# Designing a minibinder for a HIT family protein

A tryptophan is the landmark of this site on a HIT family protein from the Bacillus cereus group. It lies in a largely nonpolar patch between a helix face and a beta strand whose backbone is available for pairing.

Target sequence: MDSCVICRNHCIKKNIIFEGKHMIVSLGAVESQVLGYIYVEPRRHIESWYELTSDEMLDLGLIIQKVSLFLKRELKAERVYTVTISEVVRHLHIHVIPREKHSDIKGLSLIEQATQQKVIRDKKVPEQAVEILKKKMQAFLKSEFEVAL

Starting minibinder, 93 residues: QQQRRLSLLSSKEEEAEVAGYKITARVNIYRDDDDGGILIYVYFSLKFGDNDDDDFDFIFIIDDDDDGDVDVDDVFNFFFLFAIALARAIAAS

Here is the predicted structure of the unmutated complex.
Amino acid sequence: MDSCVICRNHCIKKNIIFEGKHMIVSLGAVESQVLGYIYVEPRRHIESWYELTSDEMLDLGLIIQKVSLFLKRELKAERVYTVTISEVVRHLHIHVIPREKHSDIKGLSLIEQATQQKVIRDKKVPEQAVEILKKKMQAFLKSEFEVAL
Amino acid sequence: QQQRRLSLLSSKEEEAEVAGYKITARVNIYRDDDDGGILIYVYFSLKFGDNDDDDFDFIFIIDDDDDGDVDVDDVFNFFFLFAIALARAIAAS
């Protein structure tokens, strides 16, 4: 447990946006300066896509679909990237990265900015904007999954 | 730009219709020429009828430094079945 930061963050509820049946949505690194950047993380400590059960896979897909819809509506995202890379933290986590419609930064450059915190210019995302989006996403996901029952 | 040289190893794509959705899926597998790692690019879209509001594009990029034999048919089947299951679940909700 002390060897996995993701397991620890799930236990202490750090930066959690939504707790699904098998998957947790958490806030992406704020240092990235990419508004709407989030993680989707299995509750179970697994380290590869192929370890997912069918139920976990479906929960992951449904969450990504609803998060993508939210990001398209709230941020006018034209693309939403889902990325898995080899990292020191072995607990599987899917980076979800929105790309704005007219952004000068896209593709691999945007993915690097988010996942490696390589901020290309001194453009900061306001802390209030992050908090407002987080609260809206929390409410949206709660509604979408509670209504489905 | 010059940090990554990728060689396309394999590619597979298919279409299907499930639960009112037209599913298009494509998997490309690349080798990173510098470290021998594998990059898996998965794209699938779910299009419902003629209404653009329900269309979804999914782009997955999996960068795995641990080398192994990767069969495009196995990767494709895994994600294609996933796309089919997702379309059915969305239609049922």

All structures and outcomes here are computed predictions, not laboratory measurements.

At the start, binder strand 4 pairs with the backbone of target T82, T84 and S86, while binder helix 1 lies along the target helix carrying M57, G61 and Q65. Binder F60, I62 and F79 gather around the tryptophan, target W49. Each candidate carries substitutions in the binder and is compared with the reference, the best design so far.

## Strand 4 and helix 1

Q: If the reference acquires F58->L and F82->N, which way would binding move?

A: Sharply downward, most likely. Binder F58 on strand 4 rests against target I64, and binder F82 on helix 1 covers target M57 and G61. Glycine leaves room for a broad ring, which a small, polar asparagine probably cannot replace. No reliable complex emerges, and either substitution could be responsible.

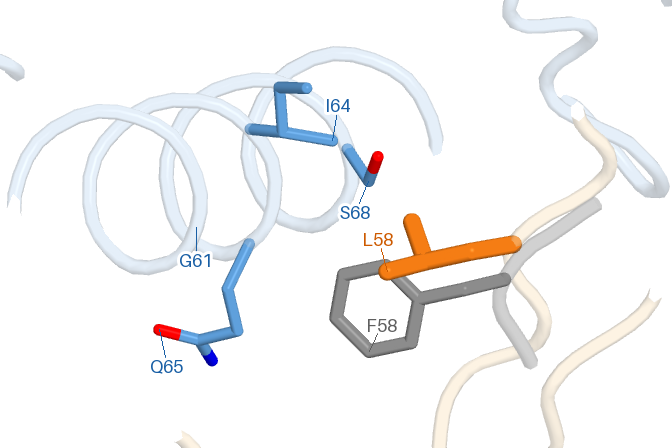
F58->L near target G61, I64 and Q65, with the old side chain gray, the new one orange and target residues blue. Only one of the repeated predictions is pictured each time, with dashes for its possible hydrogen bonds; the text counts only contacts that most of the models share.

Q: Would the candidate with F58->K and D63->F bind better or worse than the reference?

A: Far worse, by prediction. Lysine brings a charge to the position facing nonpolar target I64, which is plausibly costly. Farther along strand 4, binder D63 pairs with the backbone of target T84 and S86. The candidate has no dependable placement, so the new ring's effect is unknown here.

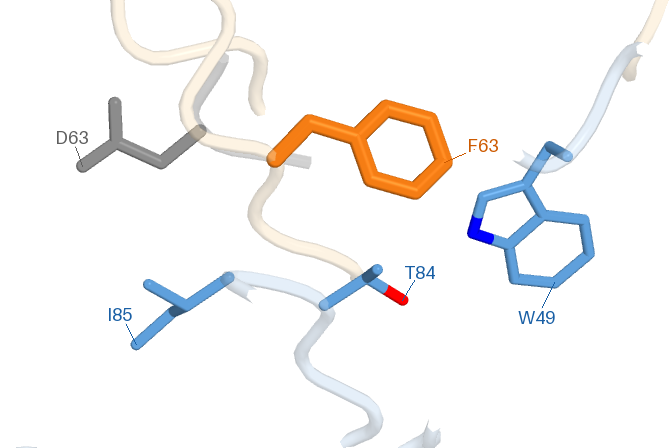
D63->F with target W49, T84 and I85.

Q: Could F58->S with A89->F weaken the interaction?

A: Yes, it likely weakens it greatly. Serine removes the ring beside target I64, while phenylalanine may crowd the spot where binder A89, on helix 1, meets target L58 and L62. The modelled complex is too uncertain to separate these explanations.

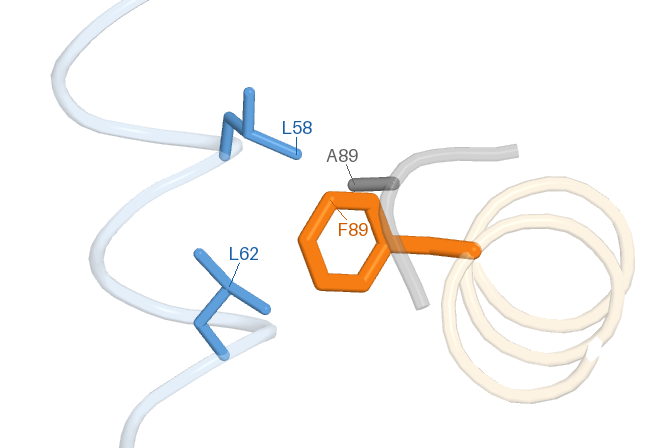
A89->F beside target L58 and L62.

Q: Suppose someone swaps in D63->F and A92->S. Would that be an upgrade for binding?

A: Yes, a predicted upgrade, and both substitutions enter the reference. Binder F63 keeps the aspartate's backbone bonds and its contact with target I85, and also reaches target V83 and L108. Binder D64 and D65 gain hydrogen bonds to target S86.

Position 92, on binder helix 1, has no lasting contact before or after, so the added nonpolar packing is the likelier cause. This also suggests that F58->K drives the loss when paired with D63->F.

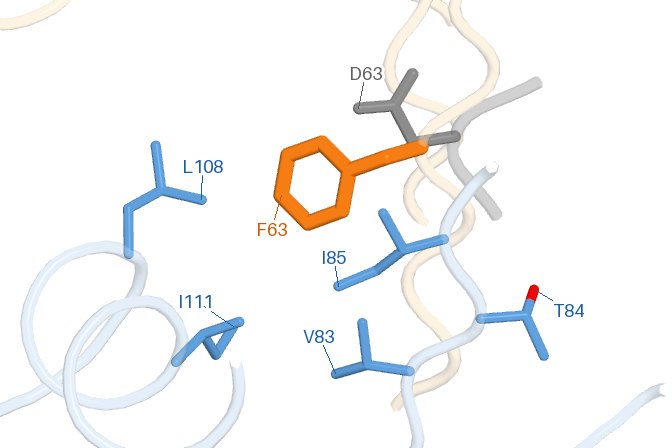
D63->F among target V83, I85, L108 and I111.

## The helix face and the tryptophan patch

Q: Where would binding go if the reference takes on F79->Y and F82->I?

A: Steeply down, the prediction says. On helix 1, binder F79 touches target W49, and binder F82 spans target M57 and G61. One substitution adds a polar hydroxyl and the other trades a flat ring for a branched chain. Either may spoil the fit, and no trustworthy bound arrangement is found.

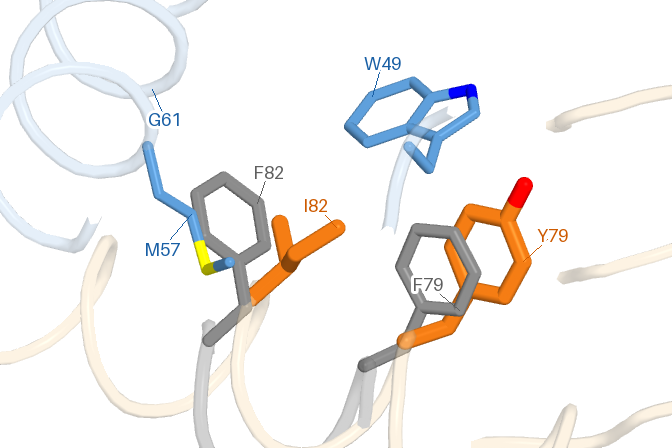
F82->I and F79->Y near target W49, M57 and G61.

Q: Would F56->S with A85->M bind better or worse than the reference?

A: Far better, as computed, and both are carried forward. On helix 1, binder A85 only grazes target L58, whereas the longer methionine lies against target S54 and M57. On strand 4, serine replaces a ring's packing against target Q65 with a hydrogen bond, which suits that polar amide. Either substitution or both may supply the gain.

Binder I62 also picks up target T84. The gain comes despite binder D57 losing its salt bridge to target R79, and binder I59 and I61 losing contact with target Y81 and V83.

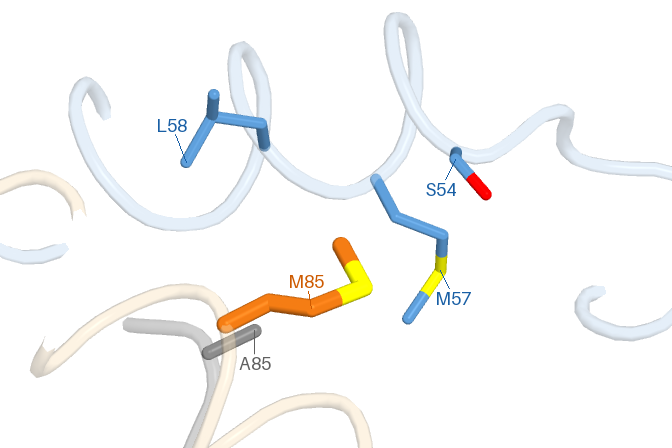
A85->M beside target S54, M57 and L58.

Q: Could F79->L with M85->L weaken the interaction?

A: Yes, a large loss is expected. Leucine is still nonpolar, but it lacks the aromatic face that binder F79 offers target W49 and the reach of binder M85 toward target S54 and M57. No convincing complex forms, which suggests that shape matters at one position or both.

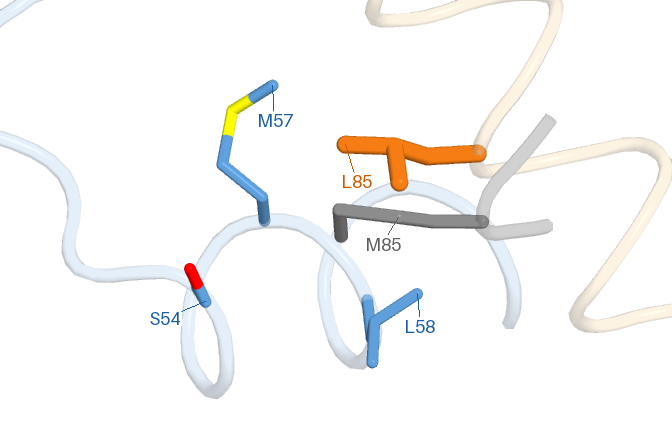
M85->L beside target S54, M57 and L58.

Q: Suppose D64->K and F79->Y go in. Is that an upgrade?

A: No, a predicted downgrade. Binder Y79 still meets target W49, and binder position 64, on strand 4, merely shifts a glancing contact from target S86 to E87. However, binder I62 loses target W49, binder F63 loses target L108, and binder D65 comes near the like charge of target E87. These indirect changes may account for the decline.

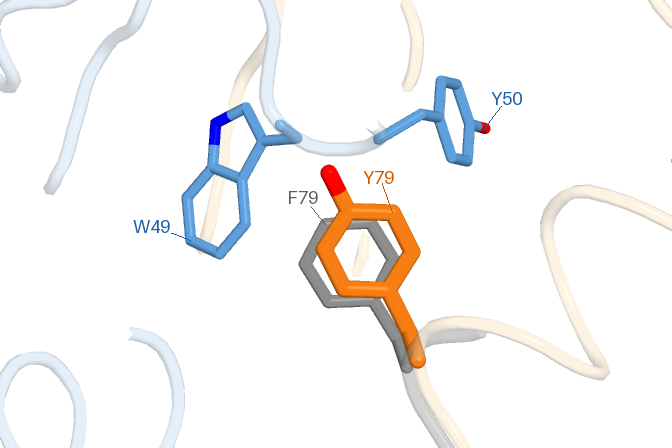
F79->Y next to target W49 and Y50.

Q: If the reference acquires L39->Y and F78->R, in which direction would binding move?

A: Far downward, most likely. Binder F78, on helix 1, nestles against target W49, Y50 and M57, where a charged arginine is probably hard to accommodate. Binder L39, on strand 3, only brushes target L108, though a bulkier tyrosine could matter too. The candidate cannot be placed with confidence.

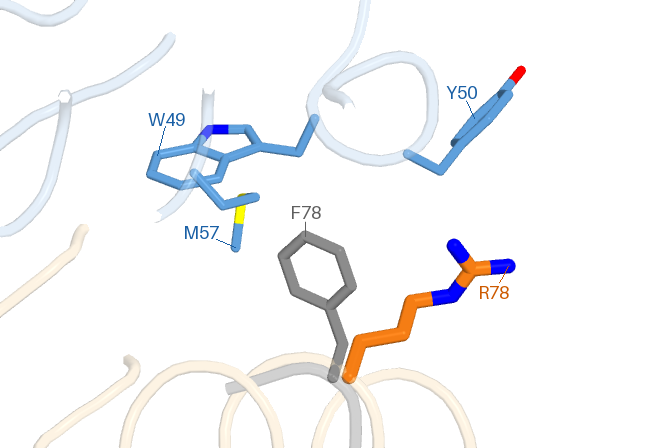
F78->R among target W49, Y50 and M57.

Q: Would the candidate with F78->L and F79->Y bind better or worse?

A: Much worse, according to the prediction. Both original rings touch target W49, and with them altered the binder finds no well-defined position. Since Y79 still permits a complex alongside D64->K, losing the ring of binder F78 plausibly adds to the damage.

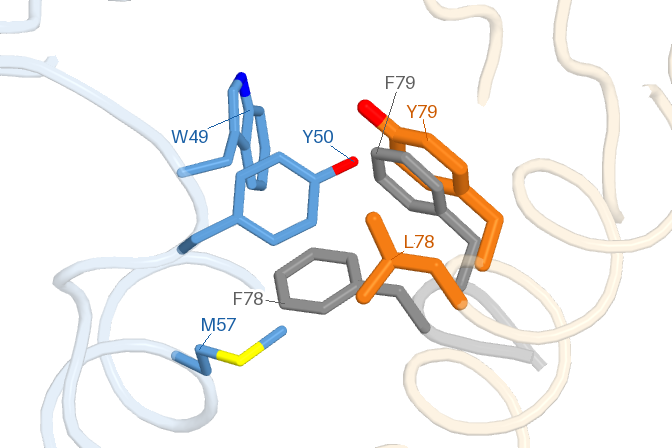
F78->L and F79->Y beside target W49, Y50 and M57.

## The paired strands and their surroundings

Q: Could F58->G with I61->N weaken the interaction?

A: Yes, the expected weakening is severe. Glycine deletes the side chain lying against target I64 and Q65. Binder I61 pairs with the backbone of target T82 and T84, and both new residues are poorer strand formers than those they replace. Lost packing and a looser strand 4 could explain why no reliable complex appears.

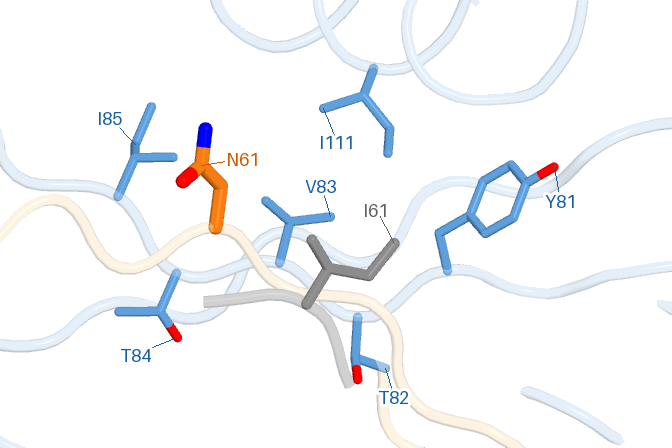
I61->N, with the candidate laid onto the reference's pose, near target T82, V83 and T84.

Q: Suppose someone swaps in I59->V and I61->V. Would that be an upgrade?

A: No, it is computed to be a downgrade. Each strand 4 side chain loses just one carbon, and the backbone bonds to target T82 and T84 persist. Binder V59 even touches target R79, and binder V61 touches target V83. The contacts do not explain this result.

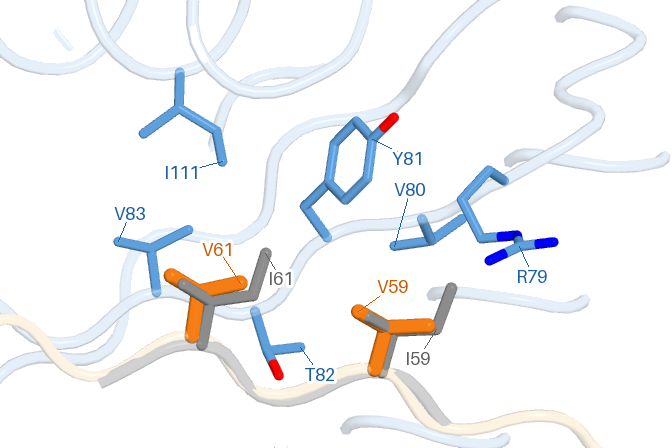
I61->V and I59->V along target R79, Y81, T82 and V83.

Q: With F60->N and I90->V added to the reference, which way would binding move?

A: Strongly downward, by prediction. Binder F60 projects from strand 4 to meet target W49, I64 and T82, while binder I90 on helix 1 leans on target Q65. A small amide in the nonpolar centre seems more disruptive than a trimmed isoleucine, but there is no dependable structure to check.

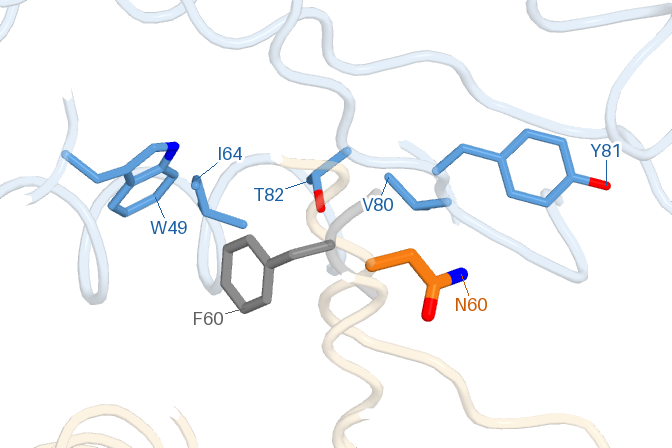
F60->N among target W49, I64 and T82.

Q: Would I61->M with F63->V bind better or worse than the reference?

A: Far worse, as modelled. Backbone pairing holds, and binder M61 adds contacts with target V83 and I111. Binder V63 keeps target I85 but lacks the ring's contacts with target V83 and L108. Valine may be too short here, or methionine may support the strand less well than isoleucine at binder position 61.

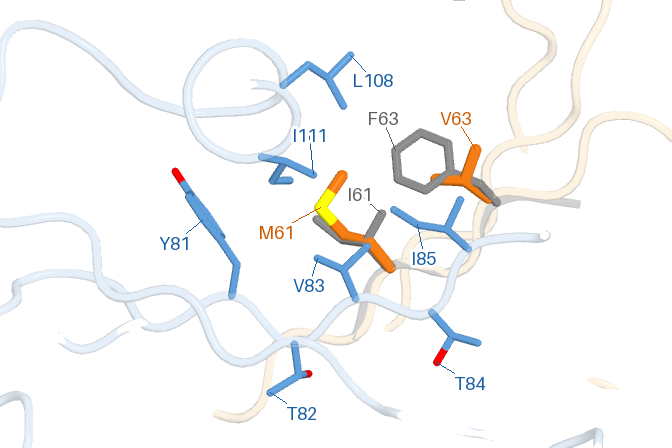
F63->V and I61->M near target V83, I85, L108 and I111.

Q: Could I61->N with D65->N weaken the interaction?

A: Yes, a large drop is predicted. Binder N61 retains the backbone bonds to target T82 and T84, and binder loop position 65 trades a faint contact with target S86 for one with E87. Binder F63, however, slips off target L108. A polar residue at binder position 61 may unsettle nearby packing even while the strands stay paired.

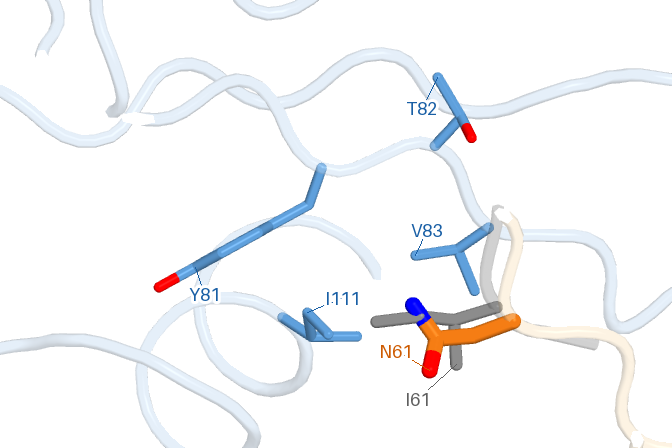
I61->N near target Y81, T82, V83 and I111.

Q: Suppose S56->F and F63->D go in. Is that an upgrade for binding?

A: No, a major predicted downgrade. Both restore starting residues. Binder F56 rests on target Q65 without the serine's hydrogen bond, and binder D63 keeps target T84 and I85 but gives up V83 and L108. Binder R4 also loses target L108 and binder F60 loses target I64, although binder I59 regains target Y81. Binder M85 is still present, so at least one of S56 and F63 appears valuable in its own right.

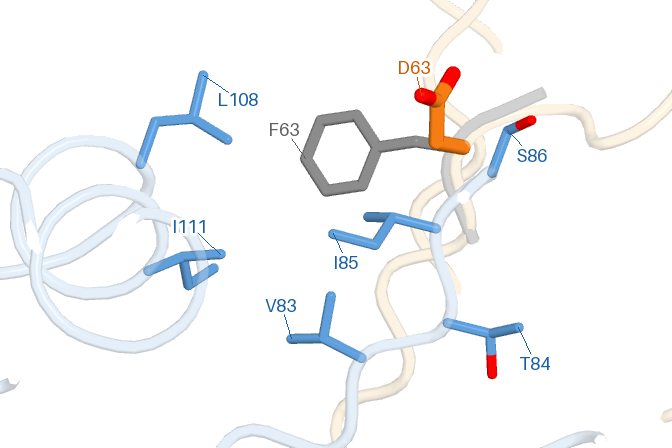
F63->D among target V83, I85, S86 and L108.

Q: If the reference acquires F60->Y and I90->V, where would binding go?

A: Far down, most likely. Tyrosine keeps the ring but adds a hydroxyl near target W49, I64 and T82, where it may lack room or a bonding partner. The complex is again uncertain. Both substitutions of binder F60 come with I90->V, so a cost from shortening that side chain beside target Q65 cannot be excluded.

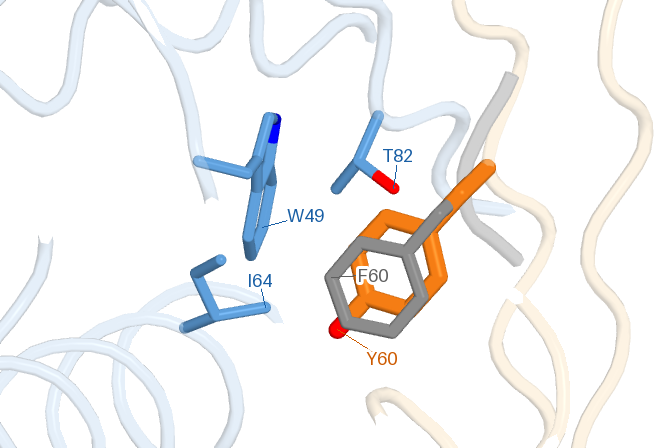
F60->Y among target W49, I64 and T82.

Q: Would the candidate with F63->M and L81->N bind better or worse?

A: Better, by prediction, and both substitutions are kept. Binder M63 pairs with the backbone of target T84 and S86 and touches I85, but loses the ring's contacts with target V83 and L108. Other residues cover them: binder I61 meets target V83, and binder L6 and L39 meet target L108. Binder I62 loses target T84.

Flexible methionine may let its neighbours settle closer. Binder position 81, on helix 1, has no persistent target contact either way, though an indirect contribution is possible.

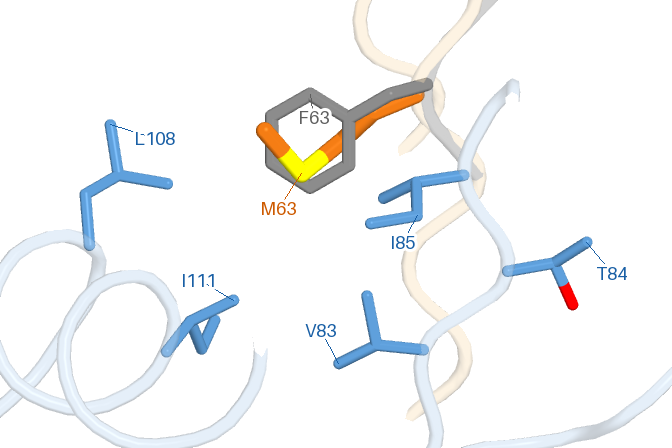
F63->M among target V83, T84, I85 and L108.

## The whole interface

The best design carries F56->S, D63->M, L81->N, A85->M and A92->S. It is predicted to bind far better than the starting design, with a confidently modelled interface.

Final sequence: QQQRRLSLLSSKEEEAEVAGYKITARVNIYRDDDDGGILIYVYFSLKFGDNDDDDSDFIFIIMDDDDGDVDVDDVFNFFFNFAIMLARAIASS

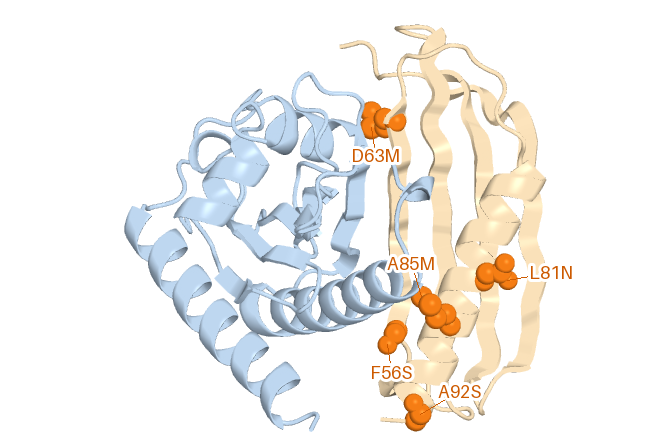
The final complex, with the target pale blue, the binder pale orange and side chains that differ from the start as orange spheres.

The predictions favor a binder strand paired with target T82, T84 and S86, beside an aromatic core. Binder F58, F60, F78, F79 and F82 form that core, covering target W49, Y50, M57, G61 and I64. Every candidate that alters one of these rings fares worse, although paired substitutions leave individual contributions uncertain.

Around the core, the favored binder has isoleucines at 59 and 61 and a sizeable nonpolar residue, methionine or phenylalanine, at 63. It has a long methionine at 85 to reach target S54 and M57, and a small polar serine at 56 to hydrogen-bond with target Q65.

The predictions argue against shrinking the core rings, adding charges or hydroxyls to them, or placing polar residues at binder positions 61 and 63. Intact backbone pairing does not appear to be enough unless the surrounding side chains also fit.